The starting design is a 118-residue nanobody that sits against strands, loops and part of a helix on a bacterial macro domain-containing protein.

Target sequence: MKNIIYLNGSAVHPKTSDNKVIVHICNDEGRWGGGFVLAISKRWSKPEKQYREWIRSGKGKLGEIQFVPVEKDIVVVNMIAQKSFVSFINPVAVRYEALKKCLQQVSDSIKGNEVSVHMPRIGCGIAGGKWENVEPIIIETLCSNNIQVYVYDYTV

Starting nanobody: QVQLVESGGGLVQPGGSLRLSCAASGFTFSSFIMTWVRQAPGKGPEWIAVIFPDGGTDRTDSTKGRFTISRDNAKNTLYLQMTSLKPEDTALYYCAKAWIRPGKATYRGPGTQVTVSS

Predicted starting complex, target first:
């Protein structure tokens, strides 16, 4: 079983030399305008473009994932784990069961290989979730399958 | 136990076509990322193409437009359709249960020889 490694920096600039998967949470409405996704689009246009096409085609439901290769050794995974946006009637937009399903699919696709998973503190910013609810899901789905996870905290 | 067995190689003239197959067993084929890799004599391994569980694909620029990866999950079989073959495509072709850069834990088959010669 692996432990989560916490680093300072951005998950769009992963610090390892292996094959890397960058995961992040998407909403189910086709909106790509706040939080970590802006850093993704600054580096690569493909994840946003493919996410919008996926939702527009009537796909991309809670619990589904999309693999988007962006470099020879980097794939961005769009994970639908957020219902709409944070609002008065939806104070926690992240759906933990959908997140678990997404991360399990990522785990199943790479387990047994030398591939690491890189992420921000998913679900906690504009999605309204709490890391104390997200971290156990990461451990259960990824770390328990001997997958090394890196979580990046942005620093000034 | 993971097993991967390639077939469909052989001798072909320049401009010809071949379809390689990779029969997989010992794991849940439909859940895994699968790749094709080739190794020419005296050279290191060269990644050719990858297919993801969601059906997405990517391929090397050096074979752009000539080689297409696909999978049949019902038959646990991975395919590489090769067209417009050139002498520089001569290599041992093998599939792998791995992404683009297979690591130590990556399982791969013994390969099938493709020889392009007039």
């Amino acid at each position: 079983m692996k432990n989560i490694i916490y680093l300072n920096g951005s998950a769009v600039h992963p610090k390892t030399s292996d094959n890397k998967v960058i995961v992040h949470i998407c909403n189910d409405e086709g909106r790509w305008g706040g939080g970590f996704v802006l850093a993704i689009s600054k580096r690569w246009s493909k994840p946003e473009k493919q996410y919008r096409e996926w939702i527009r085609s009537g796909k991309g439901k809670l619990g589904e994932i999309q693999f988007v290769p962006v470099e020879k050794d980097i794939v961005v995974v769009n994970m639908i784990a957020q219902k709409s946006f944070v609002s008065f009637i939806n104070p926690v937009a992240v759906r933990y069961e959908a997140l678990k399903k997404c991360l399990q699919q990522v785990s199943d696709s790479i387990k047994g290989n030398e591939v690491s998973v890189h992420m921000p503190r998913i679900g906690c910013g504009i999605a309204g979730g709490k890391w104390e609810n997200v971290e156990p899901i990461i451990i259960e789905t990824l770390c328990s399958n001997n997958i090394q996870v890196y979580v990046y905290d942005y620093t000034v | 136990q993971v097993q991967l067995v390639e077939s469909g190689g052989g001798l072909v003239q320049p401009g010809g076509s071949l379809r390689l197959s990779c029969a997989a067993s010992g794991f849940t084929f439909s859940s895994f990322i699968m790749t094709w890799v080739r190794q020419a004599p005296g050279k290191g391994p060269e990644w050719i193409a990858v297919i993801f569980p969601d059906g997405g694909t990517d391929r090397t620029d050096s074979t752009k437009g000539r080689f297409t990866i696909s999978r049949d999950n019902a038959k646990n079989t991975l395919y590489l359709q090769m067209t417009s073959l050139k002498p520089e495509d001569t290599a041992l072709y093998y599939c792998a249960k791995a992404w683009i850069r297979p690591g130590k834990a990556t399982y791969r088959g013994p390969g099938t020889q493709v020889t392009v010669s007039s």

All structures here are predicted, and every binding outcome is inferred from them rather than measured. Numbering runs sequentially along each chain, without an antibody scheme.

From the binder's CDR2 loop, Phe52, Pro53, Asp54 and Asp58 cover a hydrophobic strand patch formed by target Phe67, Pro69 and Val75. In CDR3, Trp99 lies among target Asn19, Val21, Asp73, Ile74, Val75 and Val115. In CDR1, Phe32 rests against target Lys111, and Ile33 against target Ser109. This is our first baseline, the running best to which edits are made.

With Arg101Phe, the binder is predicted to bind the target far less tightly. In the baseline, this CDR3 residue hydrogen-bonds through its backbone to target Asn19. Phenylalanine could make the same bond, so the trouble may lie in exchanging a flexible, charged side chain for a rigid ring. The design has no reliable pose in which to check this.

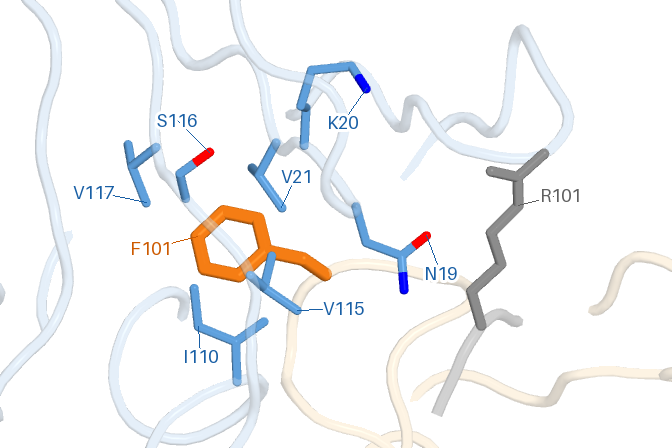
Arg101Phe overlaid on the baseline pose near target Asn19, Val21 and Val115, with the old side chain gray, the new one orange and target residues blue. In every panel, a dashed line is a polar contact in that particular model; some don't hold up in repeat predictions, and the text doesn't count them.

Per the model, Phe52Gly + Ala105Arg probably impairs recognition of the target severely. Binder Phe52 lies against target Phe67, Pro69 and Val75, while Ala105 in CDR3 only grazes target Gly112. The edited binder cannot be placed with confidence. Stripping a ring from a hydrophobic patch is a plausible cause, but we cannot separate the two edits.

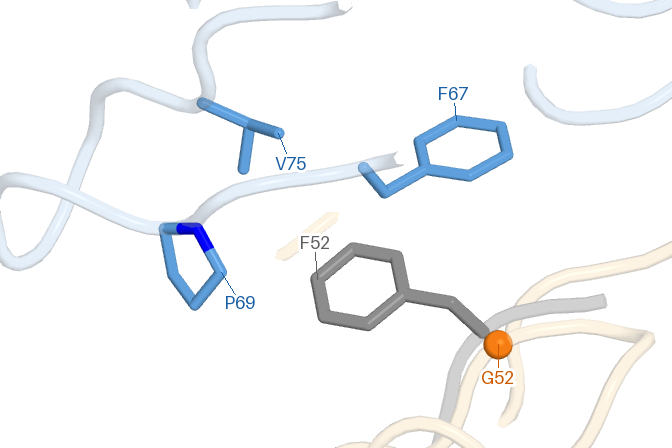
Phe52Gly overlaid on the baseline pose, with target Phe67, Pro69 and Val75.

Pro53Ser + Ala105Ser, in CDR2 and CDR3, strongly disfavors predicted binding. Binder Pro53 contacts target Phe67 and Ser109, and proline also restricts a loop's backbone. Serine is more polar and more flexible, which may explain why no dependable pose emerges, although the edit at 105 could contribute.

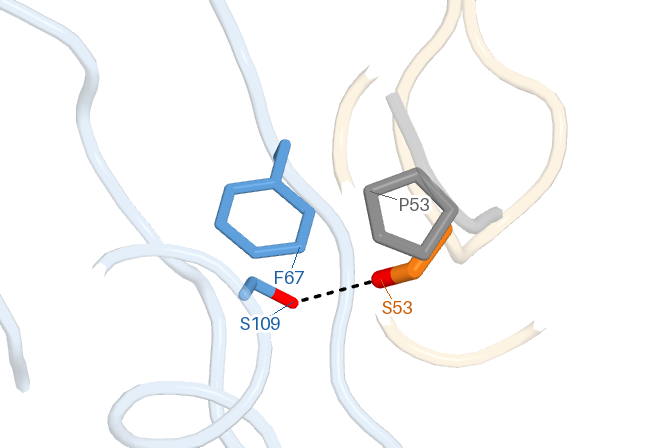
Pro53Ser beside target Phe67 and Ser109.

Against the baseline, Ser31Tyr lowers predicted affinity. This CDR1 serine only brushes Asp108 and Ser109 on the target helix. A bulky ring may be hard to fit at that edge, but the new pose is too uncertain to say.

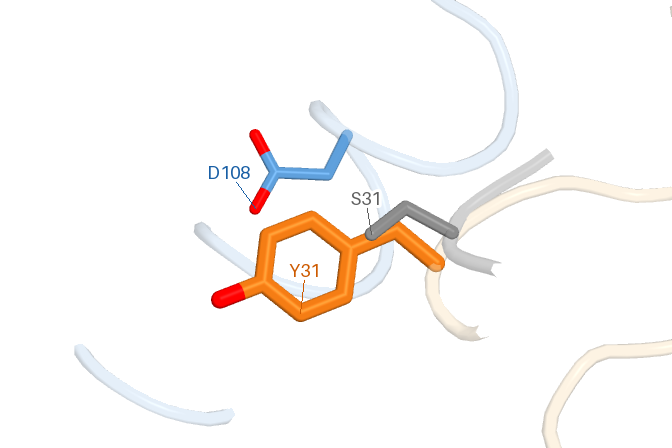
Ser31Tyr beside target Asp108.

With Asp54Asn, the binder is expected to bind less tightly. Binder Asp54 rests against target Phe67 and hydrogen-bonds to its backbone. Asparagine is similar in size, but removes the charge and replaces an acceptor oxygen with a donor group. No trustworthy pose results, suggesting that shape alone is insufficient here.

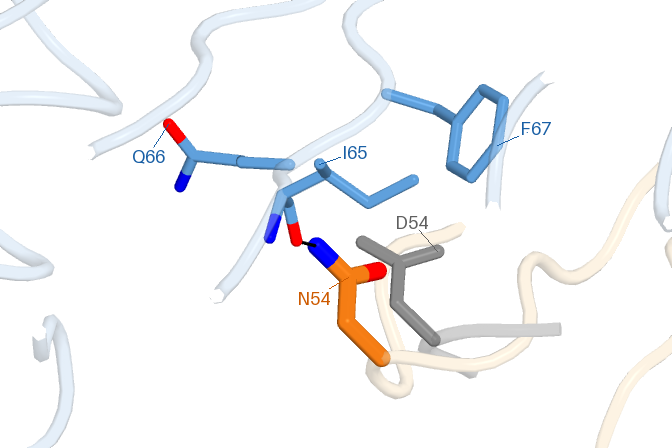
Asp54Asn with target Ile65, Gln66 and Phe67.

Per the model, Asp54Leu probably impairs recognition greatly. A leucine side chain cannot hydrogen-bond to the backbone of target Phe67, and the binder's placement is again unresolved. The larger loss than with asparagine fits a need for a polar partner at this strand.

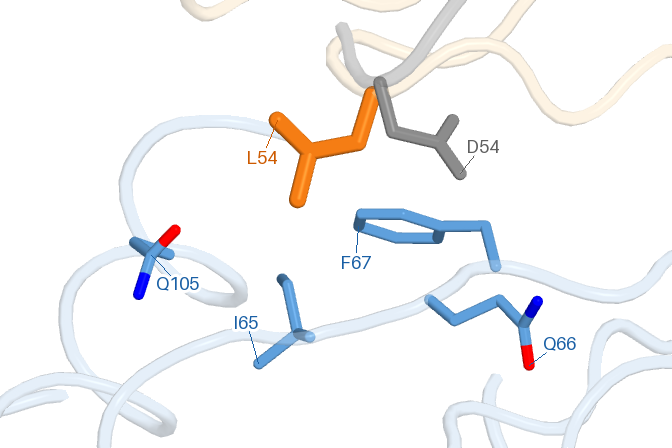
Asp54Leu with target Ile65, Gln66, Phe67 and Gln105.

Trp99Arg within CDR3 strongly disfavors predicted binding. Tryptophan spreads a broad ring across a surface that includes target Val21, Ile74, Val75 and Val115. A narrow, charged arginine is presumably a poor substitute, and the design finds no convincing pose.

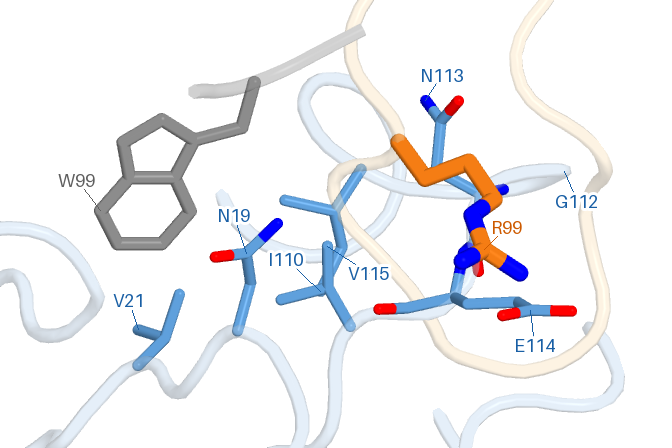
Trp99Arg overlaid on the baseline pose near target Asn19, Val21, Asn113 and Val115.

Relative to the baseline, Ala98Gly raises predicted affinity. Both alanine and glycine at this CDR3 position only skim target Asn113, and the contacts change elsewhere. Binder Ile33 gains a backbone-to-backbone hydrogen bond with target Ser109. Target Lys72 loses its contact with binder Ile100, but now meets framework Trp47 and forms a salt bridge with binder Asp58. Glycine's small size and backbone freedom may let the binder settle differently. This design becomes the baseline.

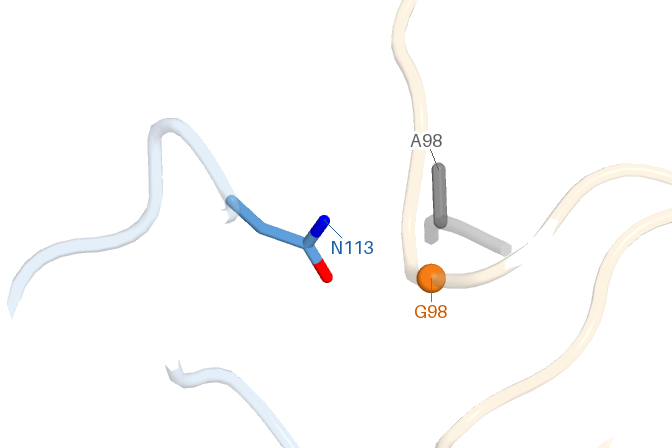
Ala98Gly beside target Asn113.

With Thr57Ser, the binder is predicted to bind about as tightly. Either residue at this CDR2 position makes only glancing contact with target Pro69. Target Lys72 loses its salt bridge to binder Asp58 and its hydrogen bond to the backbone of binder Arg59, so not every modelled contact seems decisive. The edit is not kept.

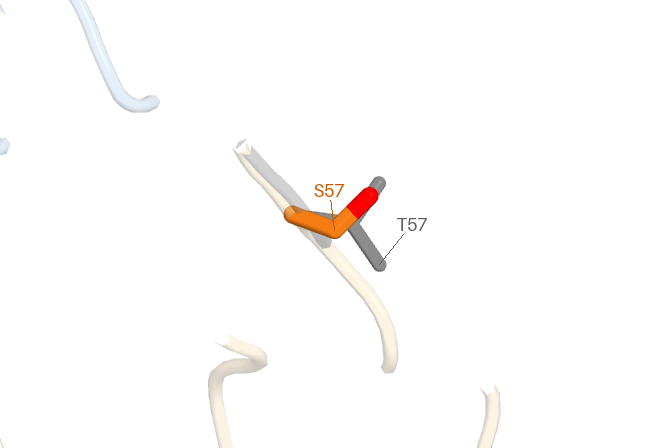
Thr57Ser, with no target residue close enough to be drawn.

Per the model, Gly56Ala probably enhances recognition greatly. Glycine at this CDR2 position has no consistent contact with the target, whereas alanine reaches target Phe67 and Pro69. The added methyl group likely extends the binder's cover of the hydrophobic patch, and may also steady the loop. Gly56Ala joins Ala98Gly in the baseline.

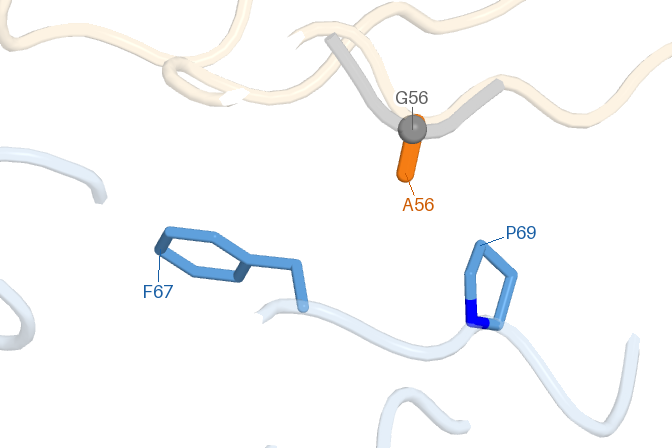
Gly56Ala with target Phe67 and Pro69.

Asp54Ile within CDR2 strongly disfavors predicted binding. The hydrogen bond to target Phe67 disappears, and isoleucine lies against target Ile65 and Ser109 instead. CDR1 changes partners too: Phe32 and Ile33 leave target Lys111 and Ser109, while the backbones of Ser31 and Ile33 bond to target Asn113. We can infer that aspartate helps position the binder beyond its own loop.

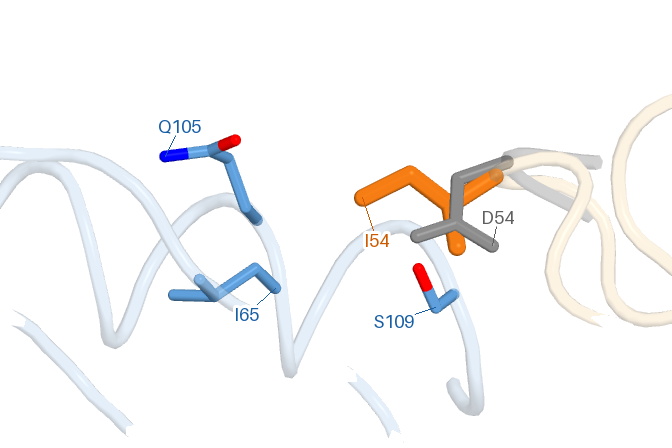
Asp54Ile with target Ile65, Gln105 and Ser109, the previous binder overlaid on the new pose.

Compared with the baseline, Asp58Glu + Trp99His sharply lowers predicted affinity. Binder Asp58 touches target Pro69 and pairs with Lys72. Binder Trp99, besides its broad packing, now bonds through its backbone to target Asn19 and Asn113. Glutamate keeps the charge but lengthens the reach, and histidine offers a smaller, more polar ring. Either could be responsible, and no reliable pose is available.

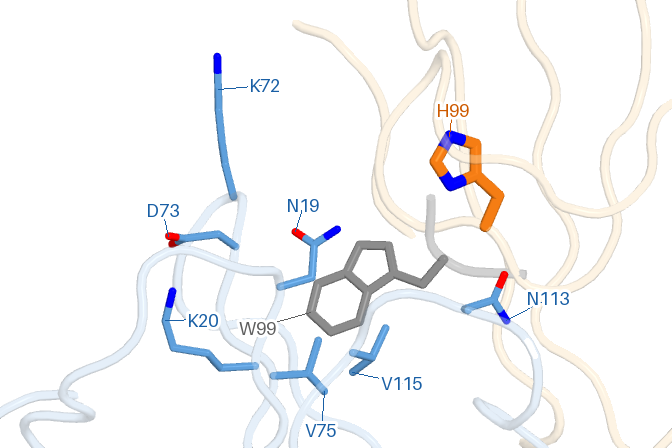
Trp99His among target Asn19, Lys20, Asp73, Val75 and Val115.

With Phe52Arg + Asp58Arg, the binder is expected to bind far less tightly. One edit brings a charge to the hydrophobic patch around target Phe67, and the other turns the acidic partner of target Lys72 positive. Both look chemically unfavorable, but the pose is uncertain and their shares are unknown.

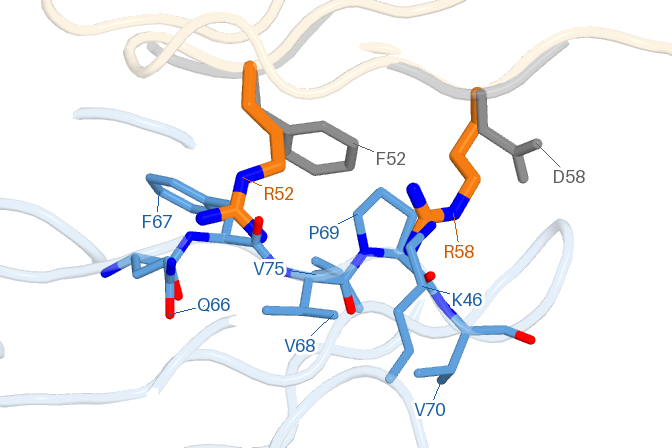
Phe52Arg + Asp58Arg overlaid on the baseline pose near target Phe67, Pro69 and Val75.

Per the model, Asp54Leu on the current baseline probably impairs recognition severely. This time we have a pose to read: leucine touches target Gln66, and the bond to Phe67 is gone. As with isoleucine, CDR1 loses its contacts with target Ser109 and Lys111. The edits carried so far do not make a hydrophobic side chain acceptable here.

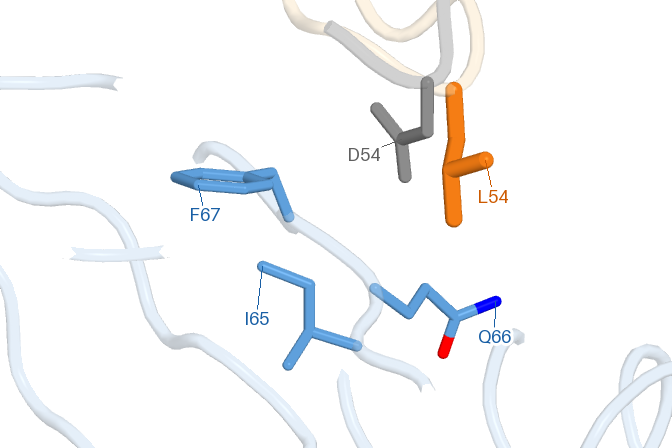
Asp54Leu with target Ile65, Gln66 and Phe67.

Pro53Trp + Trp99Tyr within the binding loops strongly disfavors predicted binding. A large ring replaces the compact proline beside target Phe67 and Ser109, while a smaller one replaces the tryptophan over target Val75 and Val115. Crowding at one site and lost coverage at the other are both possible, but the model offers no firm placement.

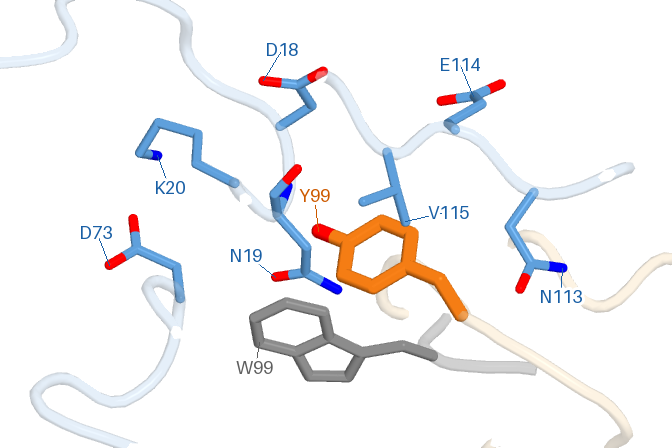
Trp99Tyr overlaid on the baseline pose near target Asn19, Lys20, Asp73 and Val115.

Against the baseline, Phe32Ser + Ile100Val raises predicted affinity. In CDR1, serine gives up phenylalanine's contact with target Lys111, and neighboring Ile33 loses its backbone bond to target Ser109. In CDR3, valine only grazes target Asn19 and Asn113, as isoleucine does. The contacts do not explain the gain, and neither edit can be credited alone. Both are carried forward.

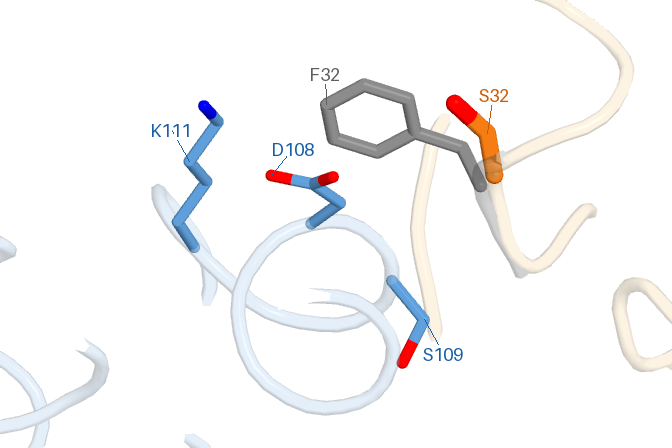
Phe32Ser with target Asp108, Ser109 and Lys111.

With Trp99Arg on this baseline, the binder is predicted to bind less tightly. Arginine keeps contact with target Asn19 and Asp73 and adds hydrogen bonds to the backbones of target Glu71 and Lys72. However, it gives up target Lys20, Ile74, Val75 and Val115, and the backbone bond to target Asn113 now comes from binder Lys97. Binder Ala56 also leaves target Pro69, and framework Asp61 loses its salt bridge to target Lys72. The new polar bonds apparently do not repay these losses, so tryptophan stays.

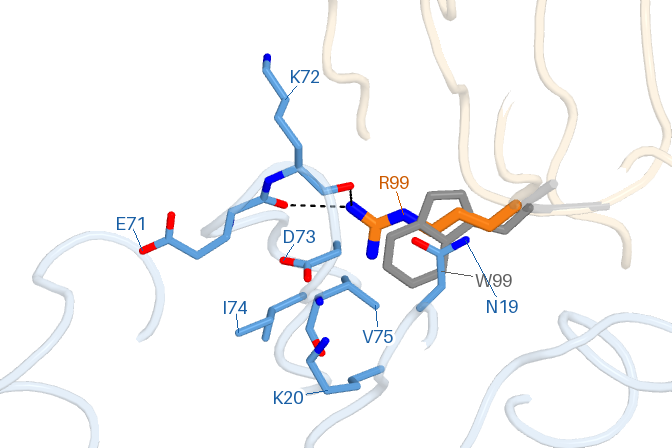
Trp99Arg with target Asn19, Glu71, Lys72, Asp73 and Val75.

The best design overall carries Phe32Ser + Gly56Ala + Ala98Gly + Ile100Val. It is predicted to bind far better than the start, and its interface is modelled with confidence.

Final nanobody: QVQLVESGGGLVQPGGSLRLSCAASGFTFSSSIMTWVRQAPGKGPEWIAVIFPDGATDRTDSTKGRFTISRDNAKNTLYLQMTSLKPEDTALYYCAKGWVRPGKATYRGPGTQVTVSS

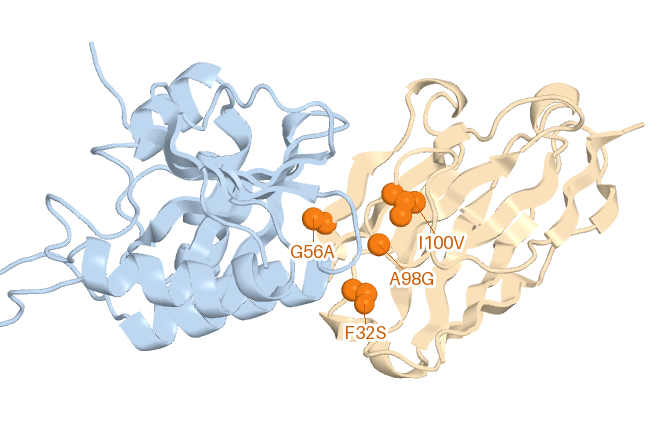
The whole final complex, with the target pale blue, the binder pale orange and side chains that differ from the start as orange spheres.

The predictions favor a binder that holds this target mainly through CDR2 and Trp99. Over target Phe67, Pro69 and Val75, they favor nonpolar cover, with alanine clearly preferred to glycine at binder position 56. Aromatic Phe52 and compact Pro53 belong to that cover, although they are only altered in paired edits. Binder position 54 does best with aspartate bonding to the backbone of target Phe67, and position 99 with tryptophan spanning target Ile74, Val75 and Val115.

Around this core, the predictions favor glycine at binder position 98, and serine at 32 together with valine at 100. Binder Trp47, Asp58 and Asp61 give target Lys72 aromatic and acidic partners, though the Asp58 salt bridge can be lost at little predicted cost. The changes to avoid are asparagine or a branched hydrophobic residue at 54, arginine at 99, tyrosine at 31 and phenylalanine at 101.